Q: The target is a bacterial type II toxin-antitoxin system mRNA interferase toxin of the RelE/StbE family.

Target sequence: MAFLLADSFQASLEKLNGDEQKAAKLAAFELQINPANPGLQCHRLDNIKDKNFWSARASRDIRLIFHRVEGSVMLCYVGHHDPLLRLGLASQDRNPSCNRPGPDR

Starting nanobody, numbered sequentially along its chain: QVQLVESGGGLVQAGGSLRLSCAVSGRTAETLALGWFRQAPGKEREFVATITTLSDSTLYADSVKGRFTISRDTAKNMVFLQMNSLKIEDTALYYCAVETVLTDSTPRDPNGYDYWGQGTQVTVSS

In silico complex, binder last:
């Protein structure tokens, strides 16, 4: 199982305060080990053309957005759970992009 | 800075049991997971088990699943490895480790863990 951190995830994480970052990191690590943990409330994002995007709960106000395909999970974004986060994903994303660190980077 | 001190190693006959302890101290607030690794002479350090701090979710190497149990006491900042049905191939230096930084490494990869203890020797005899 590959577990990857996209550049977009790192950038969005840096915008959170210290307590929010800690919650995000704890949830991200739990997602690696036990994605079925009920506290993560993992669910697919159904309003996006790419059906491989998922959301997990890091705290009341903080969500992780990740992309899951065969044997691979990439953390794409983390942010406040408000209409603006949902609108941002929807407006970008009939096909959301996730800035994966790659050879070019 | 995090400090880790293992204890509980020793000599035990095959089929026997042993419980390892690891005392964790220092700046422990950022700890994401705690794990046990082992290294036999001439071999690479091998993943044994890990436990998350969020919900005590566990992961085991296939070679120890069903025989070893990782647990922790959050009030005492201790992590434990209960080892049952020990085999000669379990002979190794056992290390406690913590991960405080989220990385691309899997929980099975020793490179994802940023603080390490000195190790405690476990020797299983026939």
């Amino acid at each position: 199982m590959a577990f990857l951190l996209a550049d977009s995830f790192q950038a969005s994480l840096e915008k959170l305060n210290g307590d929010e970052q800690k919650a995000a990191k704890l949830a991200a690590f739990e997602l690696q080990i036990n994605p079925a943990n009920p506290g993560l409330q993992c669910h697919r994002l159904d309003n996006i053309k790419d059906k491989n995007f998922w959301s997990a709960r890091a705290s009341r106000d903080i969500r992780l957005i990740f992309h899951r395909v065969e044997g691979s999970v990439m953390l794409c974004y983390v942010g406040h759970h408000d209409p603006l986060l949902r609108l941002g994903l929807a407006s970008q994303d009939r096909n959301p992009s996730c800035n994966r660190p790659g050879p070019d980077r | 800075q995090v400090q880790l001190v293992e204890s509980g190693g020793g000599l035990v006959q095959a089929g026997g049991s042993l419980r390892l302890s690891c005392a964790v101290s220092g700046r422990t607030a950022e700890t994401l997971a705690l794990g046990w690794f082992r290294q036999a002479p001439g071999k690479e350090r091998e993943f044994v088990a890990t436990i998350t701090t969020l919900s005590d979710s566990t992961l085991y190497a296939d070679s120890v699943k069903g025989r070893f149990t990782i647990s922790r006491d959050t009030a005492k900042n201790m992590v434990f490895l209960q080892m049952n049905s020990l085999k000669i191939e379990d002979t190794a230096l056992y290390y406690c480790a913590v991960e405080t930084v989220l990385t691309d490494s899997t929980p099975r990869d020793p490179n994802g863990y940023d603080y390490w203890g000195q190790g405690t020797q476990v020797t299983v005899s026939s």

A: None of these binders has been made or tested; structures and binding effects alike are predictions.

Q: Does predicted binding go up, down or stay flat with the nanobody mutation p.Leu32Val?

A: Down, sharply. In CDR1, Leu32 rests against the target's helical Lys25, Leu26 and Phe29. With valine, no reliable pose emerges, perhaps because the shorter side chain fits that surface poorly. The starting design remains the template.

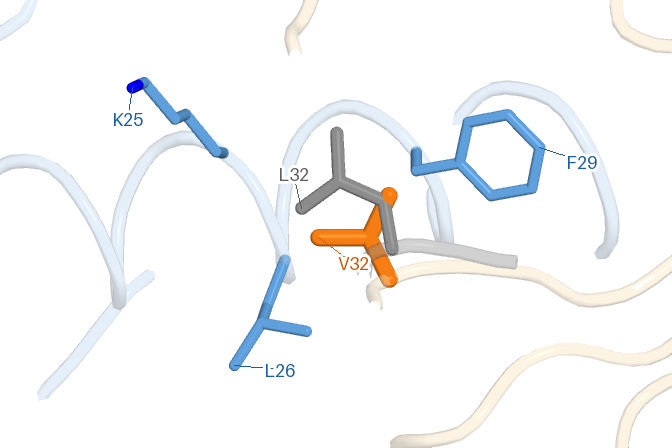
p.Leu32Val, with the old side chain gray, the new one orange, and target Lys25, Leu26 and Phe29 blue. These views use one predicted model apiece and draw its polar contacts as dashes; only those that persist from model to model count as bonds in the text.

Q: How would you characterise the modelled outcome of p.Leu54Lys + p.Glu99Tyr?

A: Improved binding, and this becomes the template. In CDR2, Lys54 keeps leucine's contacts with target Leu26 and Glu30 and adds Ala27. In CDR3, Tyr99 lies against target Phe29, as glutamate did. A positive charge may suit Glu30, and an aromatic ring Phe29, but neither mutation can be credited separately.

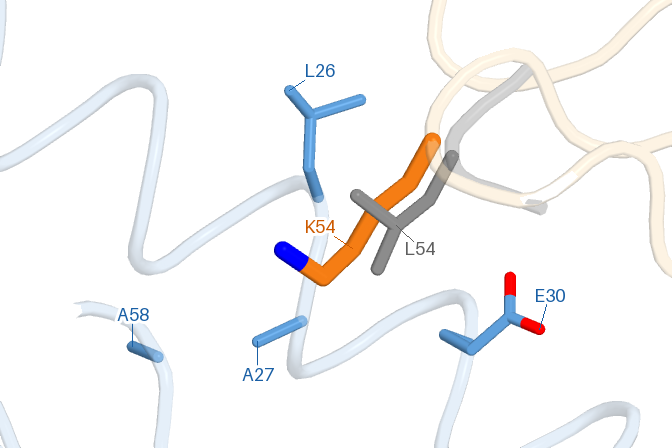
p.Leu54Lys beside target Leu26, Ala27, Glu30 and Ala58.

Q: Is p.Leu32Trp + p.Pro107Ser expected to be neutral for binding?

A: No, it's strongly detrimental, leaving no dependable pose. Tryptophan may crowd Leu32's place on the helix, while serine removes the CDR3 proline ring that meets target Phe29, Gln32 and Ile33. Either could be responsible.

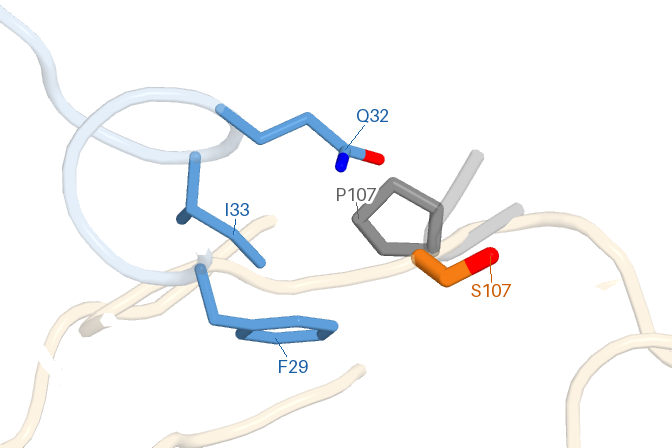
p.Pro107Ser laid onto the earlier design's pose, with target Phe29, Gln32 and Ile33.

Q: Up, down or flat: what is predicted for p.Asp104Gly?

A: Up, by a large margin. Asp104 in CDR3 only grazes target Phe3, Leu4 and Leu5. After the mutation, Gly104 and its neighbour Ser105 make backbone hydrogen bonds to target Gln32, although the binder's Pro107 loses contact with it. Glycine's flexibility plausibly lets the loop settle there. The template now carries Lys54, Tyr99 and Gly104.

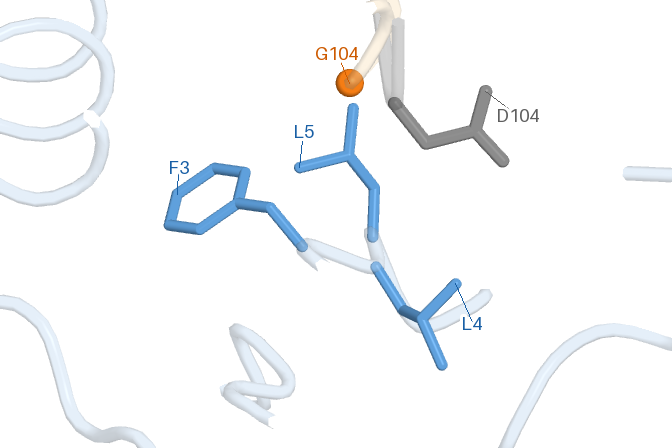
p.Asp104Gly near target Phe3, Leu4 and Leu5.

Q: What is the computed binding outcome of p.Leu32Asn + p.Arg108Glu?

A: Severely impaired binding, with no trustworthy pose. Asparagine puts a polar amide where leucine covers target Lys25, Leu26 and Phe29. Arg108 in CDR3 has no lasting target contact, which makes position 32 the likelier cause, though the charge reversal could matter too.

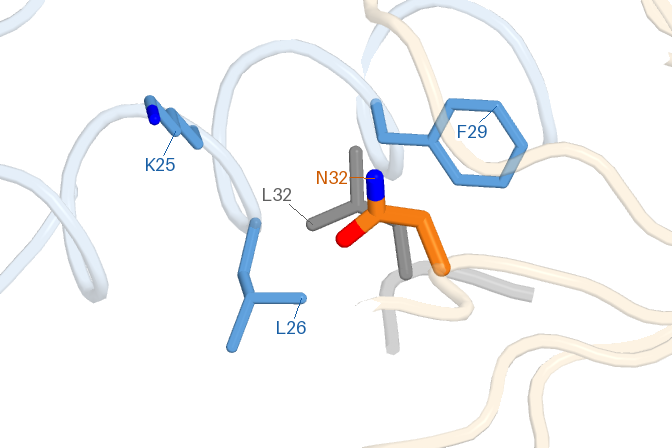
p.Leu32Asn with target Lys25, Leu26 and Phe29.

Q: Is p.Leu102Pro a neutral change in the modelling?

A: No, it's very harmful, and the binder can't be placed with confidence. Leu102 in CDR3 nestles among target Leu5, Phe9, Lys25, Ala28 and Phe29, a largely hydrophobic patch joining strand and helix. Proline probably lacks the reach and also constrains the loop.

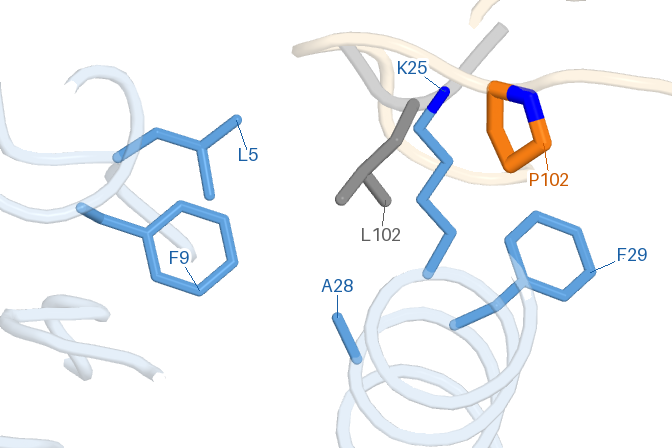
p.Leu102Pro among target Leu5, Phe9, Lys25, Ala28 and Phe29.

Q: Which way does predicted binding move with p.Thr103Leu?

A: Far down. Thr103 in CDR3 just brushes target Leu5, and leucine adds only a glancing contact with target Arg105. Meanwhile, the binder's Gly104 and Ser105 lose their backbone hydrogen bonds to target Gln32, suggesting that leucine disturbs the loop.

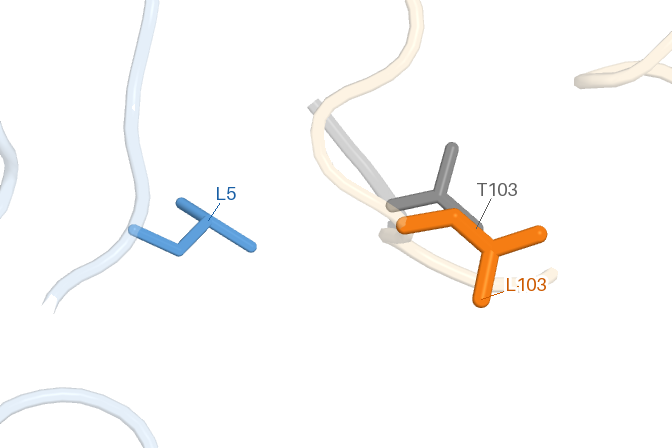
p.Thr103Leu next to target Leu5.

Q: Characterise the expected effect of p.Leu32Ile.

A: Greatly impaired binding, although isoleucine still meets target Lys25, Leu26 and Phe29. Elsewhere, binder Thr52 loses its packing against target Glu30 and Ile33, and Lys54 leaves Ala27. Binder Ser55 gains a hydrogen bond to Glu30 and Pro107 regains Gln32, apparently without compensating. Leucine's exact shape seems to matter for seating the neighbouring loop.

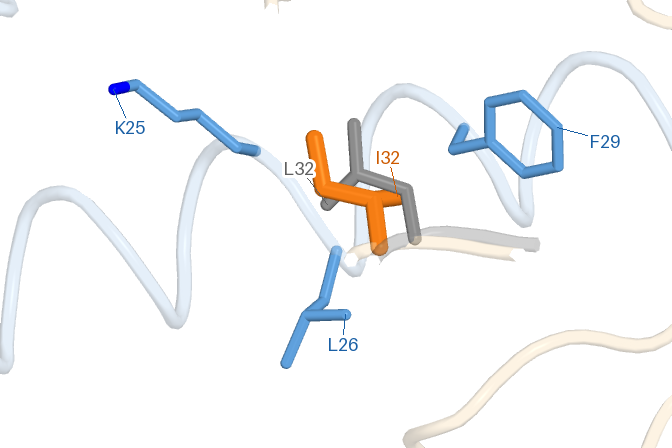
p.Leu32Ile against target Lys25, Leu26 and Phe29.

Q: Does p.Thr52Leu + p.Gly104Asp leave predicted binding unchanged?

A: No, it's highly detrimental, and no convincing pose remains. Thr52 in CDR2 sits against target Phe29, Glu30 and Ile33 and hydrogen-bonds to Glu30, which leucine's side chain cannot do. Restoring Asp104 also undoes an earlier gain, so both may contribute.

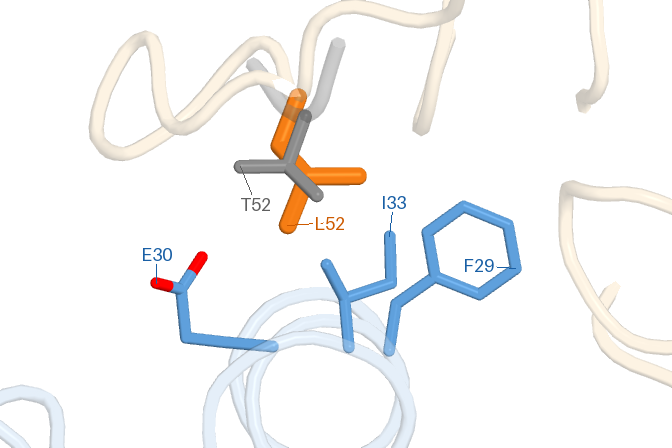
p.Thr52Leu with target Phe29, Glu30 and Ile33.

Q: Is modelled binding up, down or flat for p.Leu59Ala + p.Ser105Met?

A: Down, steeply. Leu59 in CDR2 skims target Ile33, while alanine makes no sustained contact. In CDR3, Met105 only grazes target Gln32, where serine made a backbone hydrogen bond. That lost bond may matter more, but this step can't separate the mutations.

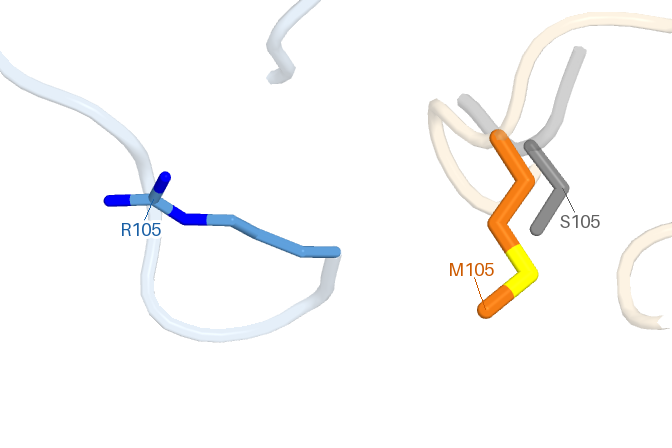
The binder's p.Ser105Met with the target's Arg105.

Q: How is binding predicted to fare with p.Thr50Val + p.Ser55Asn?

A: It's heavily impaired. In CDR2, Val50 brushes target Ile33 just as threonine did, but Asn55 loses serine's hydrogen bond to target Asn37. Binder Thr52 and Lys54 stop packing against target Glu30, and Lys54 leaves Ala27. Lys54 instead bonds to the backbone of target Ala58, and Pro107 regains Gln32. CDR2 appears to sit less well, though either mutation could cause that.

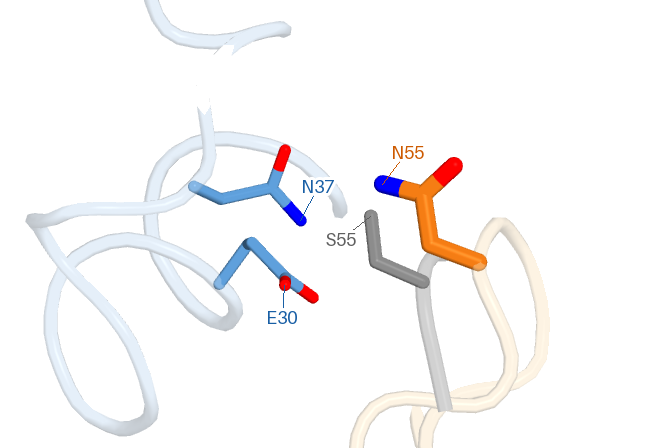
p.Ser55Asn near target Glu30 and Asn37.

Q: Is p.Thr103Asp neutral as far as computed binding goes?

A: Yes, about neutral, so the template stays. Aspartate, like threonine, makes only slight contact with target Leu5. Given leucine's result, this CDR3 position seems to prefer a small polar residue.

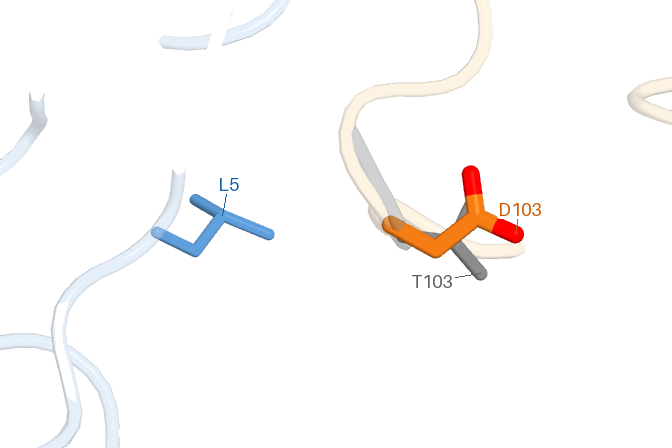
p.Thr103Asp next to target Leu5.

Q: Does p.Ser57Gly send predicted binding up, down or neither?

A: Down, a long way. Ser57 in CDR2 hydrogen-bonds to target Glu30 and to Asn34 in a target loop. Glycine loses those bonds and merely skims Glu30 and Ile33. Binder Ser55 picks up a bond to Glu30, but that seems a poor replacement for Ser57's hydroxyl.

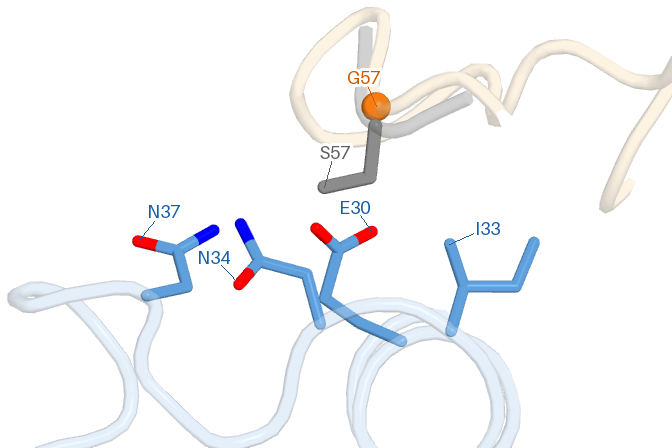
p.Ser57Gly with target Glu30, Ile33, Asn34 and Asn37.

Q: Describe the modelled outcome of p.Ser55Thr + p.Gly104Tyr.

A: Badly impaired binding, without a credible pose. Threonine keeps a hydroxyl but adds a methyl where Ser55 bonds to target Asn37. Tyrosine may prevent the backbone shape that lets Gly104 bond to target Gln32. Their separate effects are unknown.

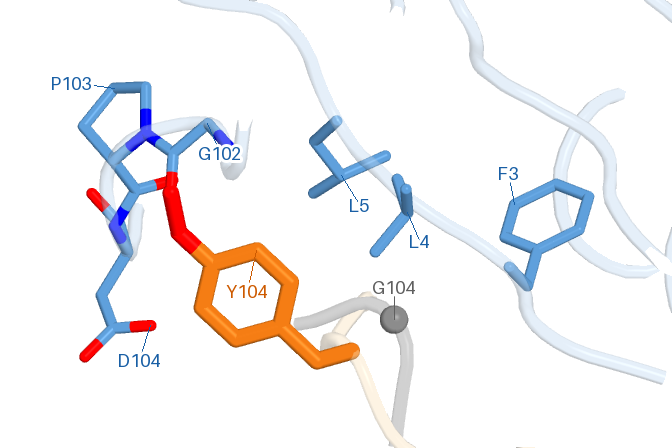
The binder's p.Gly104Tyr with target Phe3, Leu4, Leu5, Gly102, Pro103 and Asp104.

Q: Is p.Ser55Asp predicted to be neutral?

A: No, it's very damaging, and the pose becomes uncertain. Aspartate replaces the serine that bonds to target Asn37 and could be repelled by target Glu30. Since the uncharged replacements also fared poorly, albeit in pairs, size may matter as well.

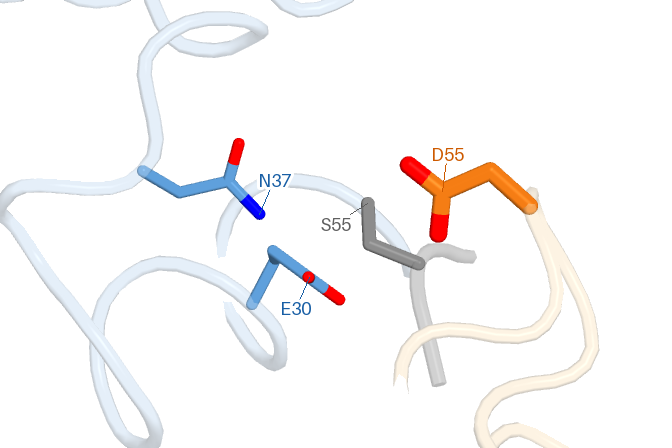
p.Ser55Asp near target Glu30 and Asn37.

Q: Up, down or flat for expected binding with p.Gly104Leu?

A: Down, substantially. Leucine finds hydrophobic partners in target Leu5, Phe9 and Leu13, but gives up the backbone bond to Gln32, and the pose shifts. Binder Ser55, Leu59 and Val101 gain contacts with target Glu30, Ile33 and Lys22, respectively. Binder Leu32, Thr52 and Lys54 lose Phe29, Ile33 and Ala27. The new packing seems not to repay the disruption.

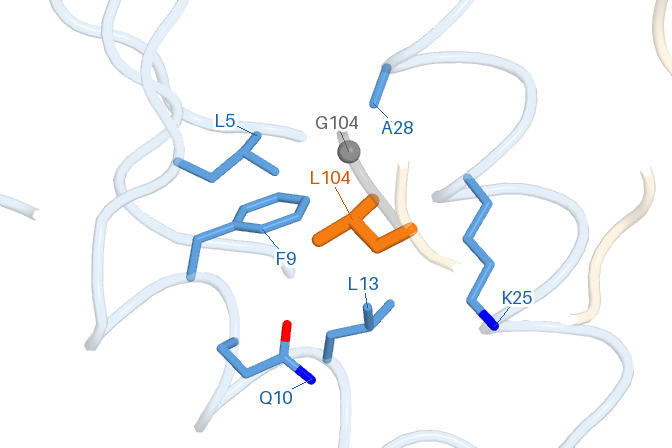
p.Gly104Leu, with the old binder laid onto the new pose, beside target Leu5, Phe9, Gln10, Leu13, Lys25 and Ala28.

Q: Which design is best overall?

A: The template carrying p.Leu54Lys + p.Glu99Tyr + p.Asp104Gly. It is predicted to bind far better than the starting nanobody, with moderate confidence in its interface.

Final sequence: QVQLVESGGGLVQAGGSLRLSCAVSGRTAETLALGWFRQAPGKEREFVATITTKSDSTLYADSVKGRFTISRDTAKNMVFLQMNSLKIEDTALYYCAVYTVLTGSTPRDPNGYDYWGQGTQVTVSS

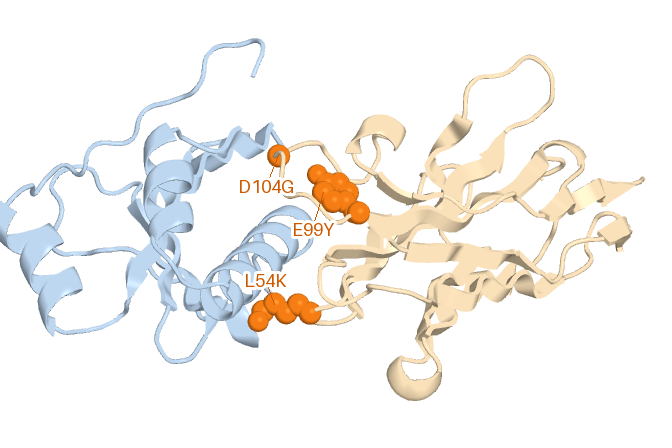
The whole final complex, with the target pale blue, the binder pale orange, and side chains that differ from the start as orange spheres.

Q: What does this target want from a binder?

A: The predictions favor well-fitted hydrophobic cover around target Phe29. That means leucine specifically at binder position 32, and Leu102 reaching toward target Leu5 and Phe9. Ala33, Tyr99 and Pro107 also cover Phe29, while the binder's Ala29 makes a backbone hydrogen bond to target Lys22.

In CDR2, they favor small hydroxyl side chains: Thr52, Ser55 and Ser57, bonding among target Glu30, Asn34 and Asn37. Lys54 and Tyr99 are supported only as a pair. In CDR3, they favor Gly104, with Ser105 beside it for backbone bonds to target Gln32, and threonine or aspartate at 103.

They argue against reshaping Leu32, proline at 102, aspartate at 55, removing Ser57's hydroxyl, and bulky hydrophobic residues at 103 or 104, even when those add contacts.